Stepwise mutation of an antibody Fv against a YciI family protein from Sphingobium

The target is a YciI family protein from an unclassified Sphingobium, and the sequence used may be only one domain of it. The binder is an antibody Fv, a heavy and a light variable domain. Every structure and every binding effect described here is computed; plausible as they may be, they are predictions and not measurements.

Target sequence: MFIVSLHYIVDLPTVDSHMDAHVAWLKAGLADGWLLVAGRKVPRDGGILIARGVKADIEAKVATDPFVLNGVAEVTLTQFNPSFVADGLEFLKT

The site on the target is mostly helical, with L12, P13, D16, M19, D20, V23 and K27 in helices, R40 in a strand, and D11 and R44 in loops. It therefore mixes greasy patches with both acidic and basic side chains.

Starting heavy and light sequences: VH: QVQLVQSGAEVKKPGASVKVSCKASGYTFTEYYMQWVRQAPGQGLEWMGEIYPKSGDTEYTENFKDRVTMTRDTSTSTVYMELSSLRSEDTAVYYCARSLRSKDSGGGFYVWGQGTLVTVSS VL: DIQMTQSPSSLSASVGDRVTITCGASENFIFDLNWYQQKPGKAPKLLIYGINNLADGVPSRFSGSGSGTDFTLTISSLQPEDFATYYCQNDDYKYHTFGQGTKVEIK

In silico complex, binder last:
């Protein structure tokens, strides 16, 4: 599994001018099943994605994010194995 | 300290326009979104739109986008909301409000003006 | 645009009662949610931002919770100054839609 950390490198008005495209990209990723969670950081200096798949595929998906394509955010990708999961989340171990 | 002071009450006829001012003080005017919210008598709050004073960029709701214009004057720290083609249902109190955090339209509307009553009657 | 529906539209309660107001979104909510208090003849006052964060000076008897399409404002022990109308607000990156309001009246 992957934590995808987005860090904004432009001010929030510029971030928000790209948000329609970014949200459409998020919705597509949720529908395709590789994206599991997306949310804003607190304080609002970026976002976090939780993804599942093969590393090369996740890297390719993230590279198509409108925030990445337009220089809005920098990405840090952290891979981890979901060795312990809560009841109802066992599917993450597959 | 942080204060929003709006222009006085107005009485208009149907078909006219109204321009409400909102003068800001006590903070860096260009760095905070300004919101406009109206409330008809006995009714709820209706968000109309916002302006970012640094750029002058605006967002309006679909209900108002053809009739509302929001502008600012950075030299006087003042935002204006102009509503055209007035109807009787536009009778309301109009509020300006500043967003909580700089450069962020989200996080709620923390500072409110006193409100401006606009009455539209024949 | 996401529509916000509050329930109930009005309620009567006594001082000391626990009060719960709900706010439902018309689609899956991926944005924050704010709550406001308004007394007659006054501008609204921000109570809660980002679902569950109290605004400055707001008493701890107010709390917010929820996720997805369902959100709740709770007043743990109603005080005389809490009789007011309460509004939820969708806090989108672009639009800031209010619910229709919930009036809390003295019983």
């Amino acid at each position: 599994m992957f934590i995808v950390s987005l860090h904004y490198i432009v001010d929030l008005p510029t971030v928000d001018s790209h948000m329609d495209a970014h949200v459409a990209w998020l919705k597509a990723g949720l529908a395709d099943g590789w994206l599991l969670v997306a949310g804003r950081k607190v304080p609002r200096d970026g976002g976090i994605l939780i993804a599942r798949g093969v590393k090369a595929d996740i890297e390719a998906k993230v590279a198509t994010d409108p925030f990445v394509l337009n220089g809005v955010a920098e990405v840090t990708l952290t891979q981890f194995n979901p060795s312990f999961v809560a009841d109802g989340l066992e599917f993450l171990k597959t | 300290q942080v204060q929003l002071v709006q222009s006085g009450a107005e009485v208009k006829k149907p078909g006219a326009s109204v321009k409400v001012s909102c003068k800001a003080s006590g903070y860096t005017f260009t760095e905070y979104y300004m919101q406009w919210v109206r409330q008809a008598p006995g009714q709820g709050l209706e968000w109309m739109g916002e302006i970012y004073p640094k750029s002058g960029d605006t967002e309006y709701t679909e209900n108002f986008k053809d009739r509302v214009t929001m502008t600012r004057d950075t030299s006087t720290s003042t935002v204006y909301m102009e509503l055209s083609s007035l109807r009787s249902e536009d009778t309301a109190v109009y509020y300006c409000a500043r967003s909580l955090r700089s450069k962020d339209s989200g996080g709620g509307f923390y500072v409110w003006g006193q409100g401006t009553l606009v009455t539209v009657s024949s | 645009d996401i529509q916000m529906t509050q329930s109930p539209s009005s309620l009567s309660a006594s001082v000391g009662d626990r009060v719960t107001i709900t706010c439902g979104a018309s689609e899956n909510f991926i944005f924050d949610l704010n709550w406001y208090q308004q007394k007659p003849g006054k501008a609204p006052k921000l109570l809660i931002y980002g679902i569950n964060n109290l605004a400055d000076g707001v008493p701890s008897r107010f709390s917010g919770s929820g996720s997805g399409t369902d959100f709740t404002l709770t007043i743990s022990s109603l005080q005389p100054e809490d009789f007011a109308t309460y509004y939820c607000q969708n806090d989108d990156y672009k639009y800031h839609t209010f619910g229709q309001g919930t009036k809390v009246e003295i019983k």

Residues are counted sequentially along each chain. In the starting model, heavy Y33 (CDR-H1), Y52 (CDR-H2) and K103 (CDR-H3) all pack against target P13. Heavy D104 (CDR-H3) touches target L12 and forms a salt bridge with target R44. In CDR-L3, light Y93 lies against target M19, D20 and V23 and hydrogen-bonds to D20, while light K94 forms a salt bridge with D20. This design is the first running best.

Step 1 combines heavy D104→Y + light Y93→L. Predicted affinity is much lower, and the running best is unchanged. Before the change, heavy D104 pairs with target R44 and light Y93 covers M19, D20 and V23. The mutant has no reliable modelled placement, so its new contacts cannot be read. Tyrosine has no negative charge to offer R44, and leucine cannot hydrogen-bond to D20 through its side chain; either loss may contribute, and this pair cannot separate them.

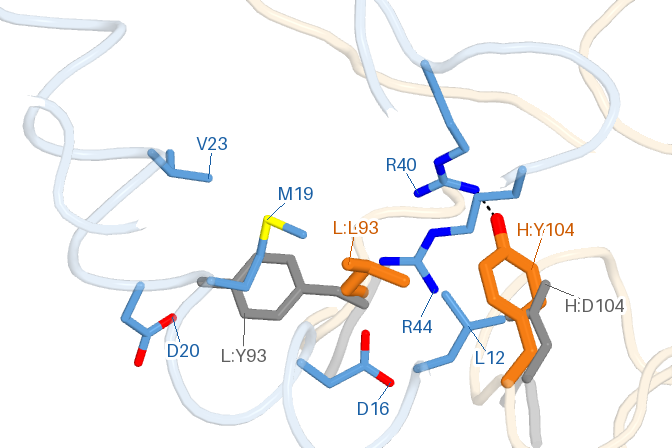
Close-up of light Y93→L and heavy D104→Y, old side chains in gray and new ones in orange, with target residues including D20 and R44 in blue. The close-ups each come from a single predicted structure, whose polar contacts are dashed; only those that persist from model to model count as bonds in the text.

Step 2 makes heavy D104→Y alone. The mutant again comes out far behind in the prediction and is not carried forward. The position sits in CDR-H3, where the aspartate touches target L12 and pairs with R44. No dependable pose is available for the tyrosine. The likely reason for the drop is the lost acid: a neutral ring cannot replace a salt bridge to an arginine.

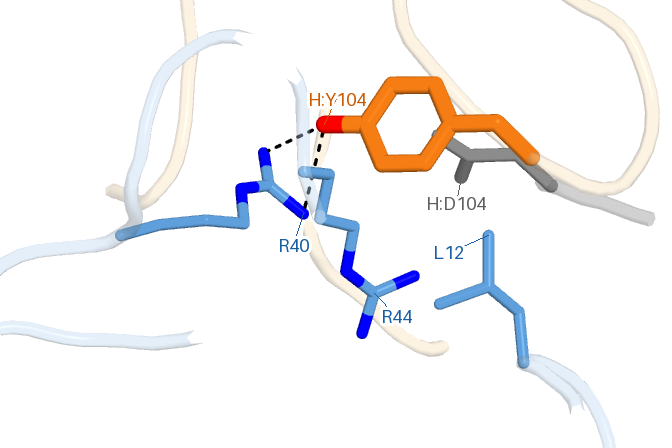
Close-up of heavy D104→Y with target residues L12, R40 and R44.

Step 3 makes heavy Y33→N, in CDR-H1. The predicted effect is negative, and the running best stands. The tyrosine packs on target P13; where the asparagine goes is not modelled with confidence. Asparagine is smaller and more polar than tyrosine, so it probably offers P13 a poorer surface.

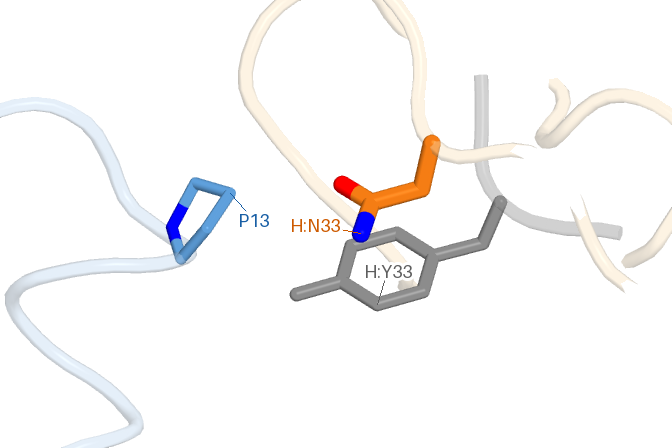
Close-up of heavy Y33→N with target residue P13.

Step 4 makes light H96→I, in CDR-L3. The mutant comes out behind in the prediction, so the histidine stays. This residue has no steady contact with the target in the running best, and the isoleucine version lacks a trustworthy pose. The contacts do not explain the result.

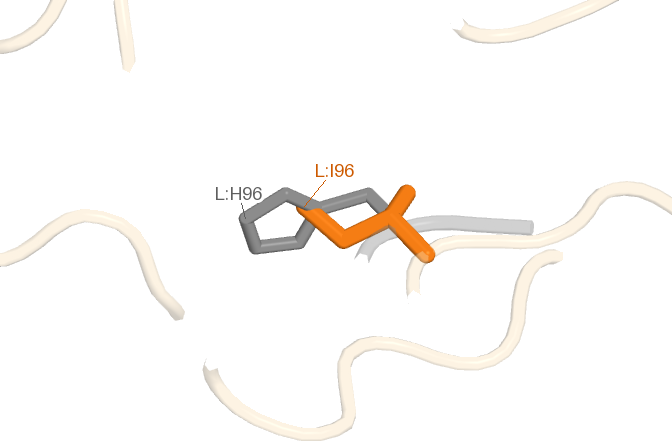
Close-up of light H96→I, with no target residue close enough to be drawn.

Step 5 combines heavy K103→M + heavy D104→Y, neighbours in CDR-H3. Predicted affinity is much lower, and neither mutation is kept. The lysine packs on target P13, and the aspartate touches L12 and pairs with R44; the model does not place the replacements reliably. Losing the acid opposite R44 is a likely cause, since D104→Y is also strongly unfavorable by itself. What K103→M adds remains unknown.

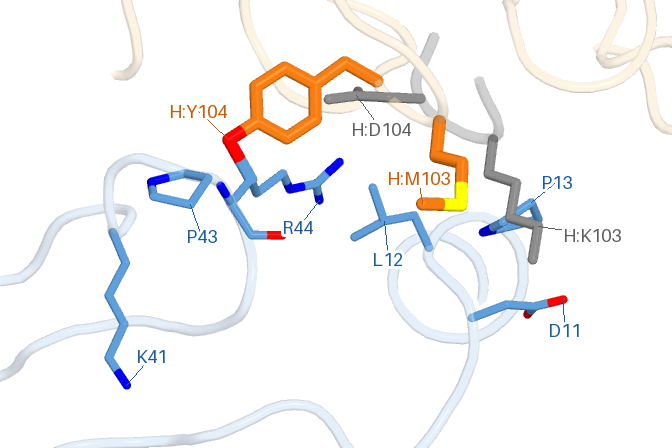
Close-up of heavy D104→Y and heavy K103→M with target residues including L12, P13 and R44.

Step 6 combines heavy Y33→P + heavy Y52→G. The predicted effect is strongly negative, and the running best is retained. Both tyrosines, one in CDR-H1 and one in CDR-H2, pack on target P13. The mutant's own interface is too uncertain to read, but proline and glycine are both much smaller than tyrosine, so the cover over P13 is probably reduced. The two contributions are not separated.

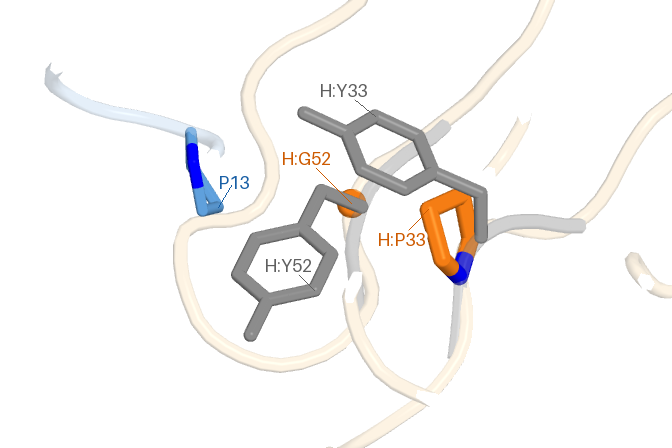
Close-up of heavy Y33→P and heavy Y52→G, the variant laid onto the earlier design's pose, with target residue P13.

Step 7 combines heavy Y52→F + light Y93→L. This pair falls far behind in the prediction and is dropped. Heavy Y52 packs on target P13, while light Y93 contacts M19, D20 and V23 and hydrogen-bonds to D20. The mutant gives no dependable contacts. Phenylalanine keeps the aromatic ring at position 52, whereas leucine gives up both ring and hydroxyl at position 93. The light-chain change may therefore matter more, but the pairing leaves this open.

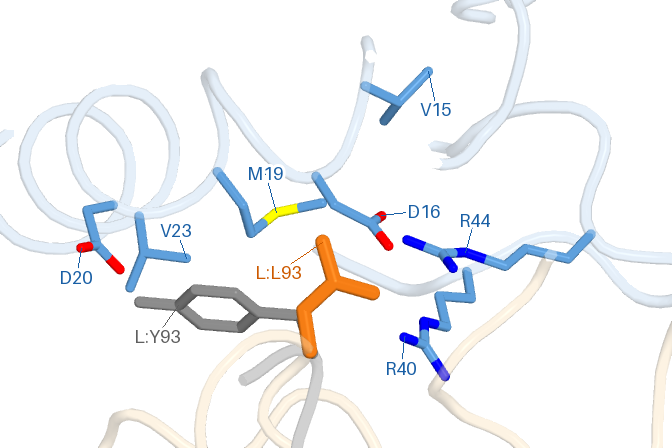
Close-up of light Y93→L with target residues including M19, D20 and V23.

Step 8 makes heavy G106→M, in CDR-H3. Predicted affinity is higher, and this mutation is carried forward. The glycine has no steady contact with the target. The methionine packs on target R40 and R44, and light Y93 also gains a contact with D16. A plausible reason is that a long, uncharged side chain can lie against the aliphatic parts of the arginines, where glycine has no side chain to offer.

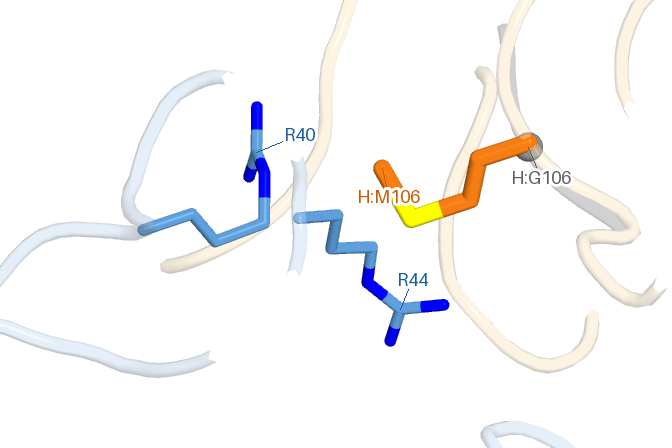
Close-up of heavy G106→M with target residues R40 and R44.

Step 9 makes light D32→W, in CDR-L1. Against the new running best, the predicted effect is negative, and the mutation is not kept. The aspartate forms a salt bridge with target R40; the tryptophan instead packs on V42. The greasy contact apparently does not make up for the lost charge pairing.

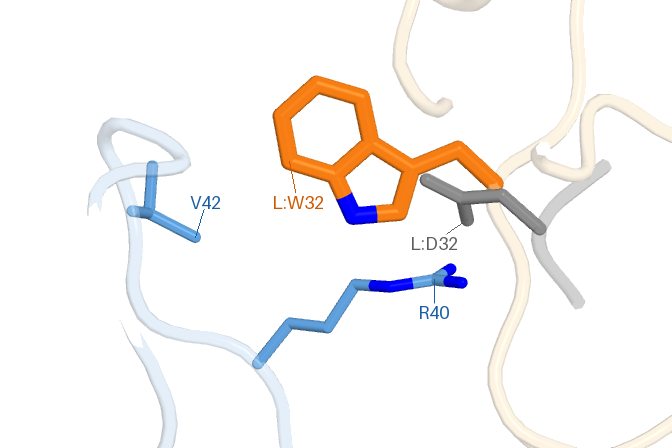
Close-up of light D32→W with target residues R40 and V42.

Step 10 combines light F29→V + light I30→Y, adjacent in CDR-L1. The pair comes out ahead in the prediction, and both mutations join the running best. Before, F29 packs on target K27 and L30 while I30 has no steady contact. Afterwards V29 has none and Y30 packs on K27, so the contact with K27 passes from one residue to the next. Light F31 gains M19, but heavy M106 loses R40 and R44, and heavy D104 now lies near D16, a like charge. The aromatic ring of Y30 against K27 may help, though the gain belongs to the pair and cannot be assigned to either member.

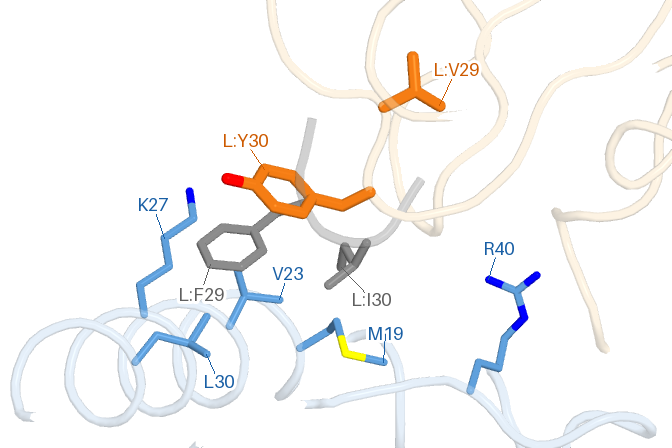
Close-up of light I30→Y and light F29→V with target residues including M19, K27 and L30.

Step 11 makes heavy S105→K, in CDR-H3. Predicted affinity is higher again, and the lysine is carried forward. Both the serine and the lysine make only marginal contact with target D16. Elsewhere, heavy M106 regains its packing on R40 and R44, and light Y93 regains V23. A positive charge near the acidic D16 plausibly helps, but the weak direct contact makes this a cautious inference.

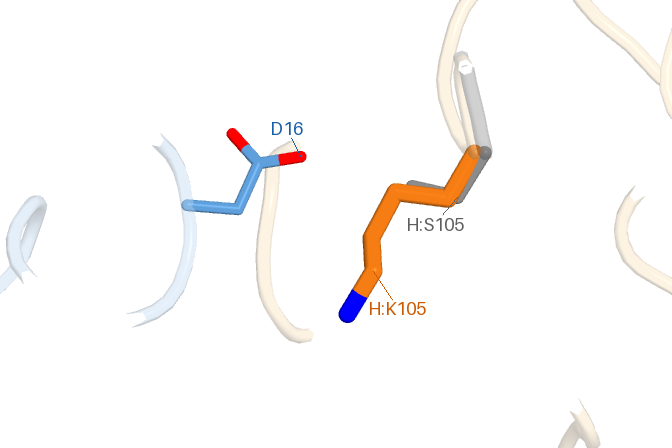
Close-up of heavy S105→K with target residue D16.

Step 12 makes light Y30→D. The mutant comes out behind in the prediction, and the tyrosine is retained. In CDR-L1, Y30 packs on target K27, whereas the aspartate has only a slight contact there. Its charge is opposite to that of the lysine, yet no salt bridge appears in the model; the lost aromatic packing is the likelier explanation. The like-charge approach of heavy D104 to D16 also disappears, without rescuing the result.

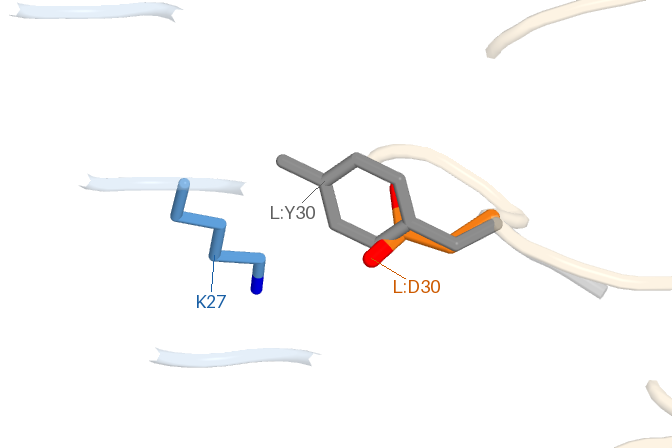
Close-up of light Y30→D with target residue K27.

Step 13 makes light Y93→F, in CDR-L3. The predicted effect is negative, and the running best does not change. The phenylalanine still packs on target D16, M19 and D20, but contact with V23 and the hydrogen bond to D20 are gone. Because the two side chains differ only by a hydroxyl, the result suggests that this polar group matters beyond the ring itself.

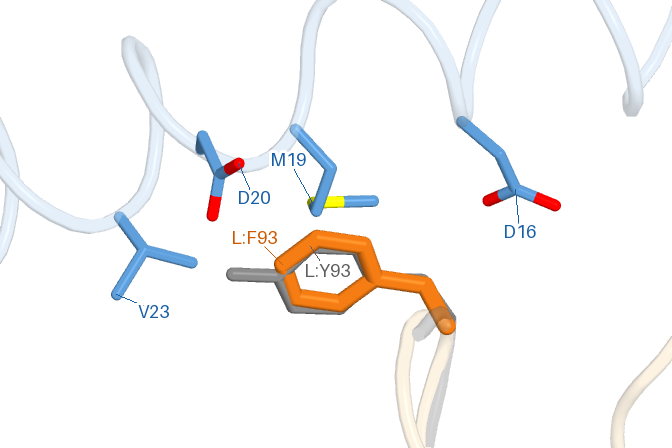
Close-up of light Y93→F with target residues D16, M19, D20 and V23.

Step 14 combines light F31→L + light D32→L, in CDR-L1. Predicted affinity is much lower, and both mutations are rejected. F31 packs on target M19, V23 and R40 and hydrogen-bonds to R40 through its backbone; D32 forms a salt bridge with R40. Neither leucine keeps a steady contact. The whole pose shifts: heavy Y33 and Y52 leave P13 and heavy D104 leaves L12, while Y33 gains a hydrogen bond to D16, heavy R101 reaches V42 and heavy K103 reaches L12. Losing an aromatic ring and an acid together probably weakens the hold on this side, but their shares are not resolved.

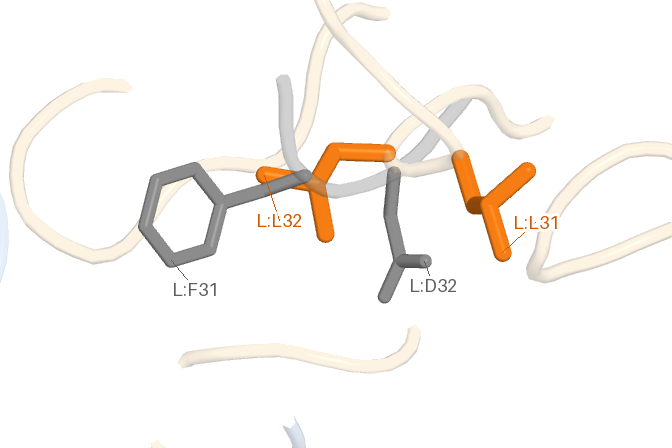
Close-up of light F31→L and light D32→L, the old binder laid onto the new pose, with no target residue close enough to be drawn.

Step 15 makes heavy D104→P. The mutant falls far behind in the prediction, and the aspartate stays. Proline still touches target L12, adds contacts with P43 and R44, and forms a backbone-to-backbone hydrogen bond with R44. The salt bridge to R44 is lost, however, and the pose shifts, with heavy M106 leaving R40 and light Y93 leaving V23. It also removes the like-charge approach to D16, so the pairing with R44 appears to outweigh that penalty.

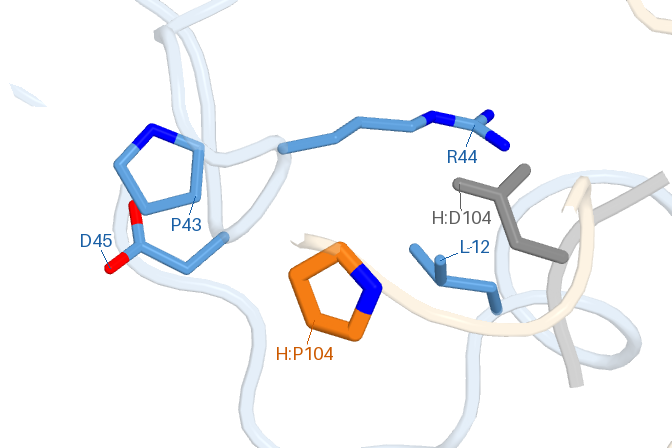
Close-up of heavy D104→P, the old binder laid onto the new pose, with target residues L12, P43, R44 and D45.

The overall best is the design from step 11, which carries heavy S105→K + heavy G106→M + light F29→V + light I30→Y. Its predicted affinity is much higher than that of the start, and its modelled interface is confident.

Final heavy and light sequences: VH: QVQLVQSGAEVKKPGASVKVSCKASGYTFTEYYMQWVRQAPGQGLEWMGEIYPKSGDTEYTENFKDRVTMTRDTSTSTVYMELSSLRSEDTAVYYCARSLRSKDKMGGFYVWGQGTLVTVSS VL: DIQMTQSPSSLSASVGDRVTITCGASENVYFDLNWYQQKPGKAPKLLIYGINNLADGVPSRFSGSGSGTDFTLTISSLQPEDFATYYCQNDDYKYHTFGQGTKVEIK

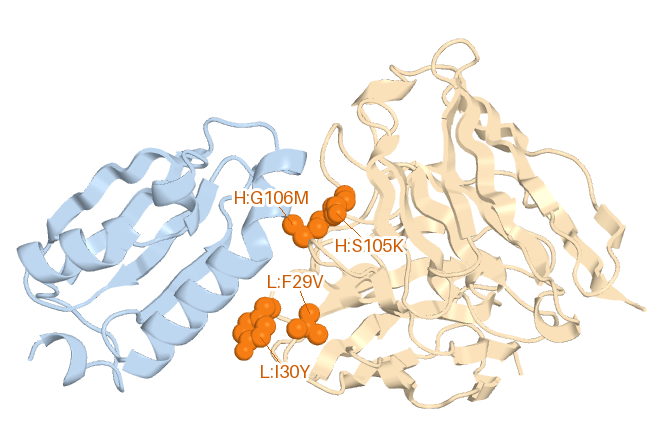
The whole final complex, target in pale blue and binder in pale orange, with the side chains that differ from the start as orange spheres.

The predictions favor a binder that matches this site's charges and covers its greasy patches. The clearest requirement is an acid at heavy 104, facing target R44: tyrosine and proline are both strongly unfavorable there. Light 32 also favors an acid, to pair with R40; tryptophan is worse, and leucine fails in a pair. Light 93 favors tyrosine, whose ring covers the helix around M19 while its hydroxyl appears to matter near D20. Light K94 pairs with D20 in the model but is never varied.

Around P13, heavy 33 favors tyrosine over asparagine, and the paired change to small residues at 33 and 52 is worse still; the need at 52 alone is unproven. Heavy 106 favors methionine over glycine, to lie along R40 and R44, and heavy 105 favors lysine over serine, near D16. Light 30 favors tyrosine over aspartate beside K27, while its advantage over the original isoleucine is tested only together with F29→V. An aromatic residue at light 31 is probably useful, though it too is tested only in a pair. What to avoid, then, is removing the acids that face R40 and R44, or trimming the tyrosines over P13 and the M19 to D20 stretch. Light H96 is a reminder that a residue without steady contacts can still matter in the prediction, for reasons the model does not show.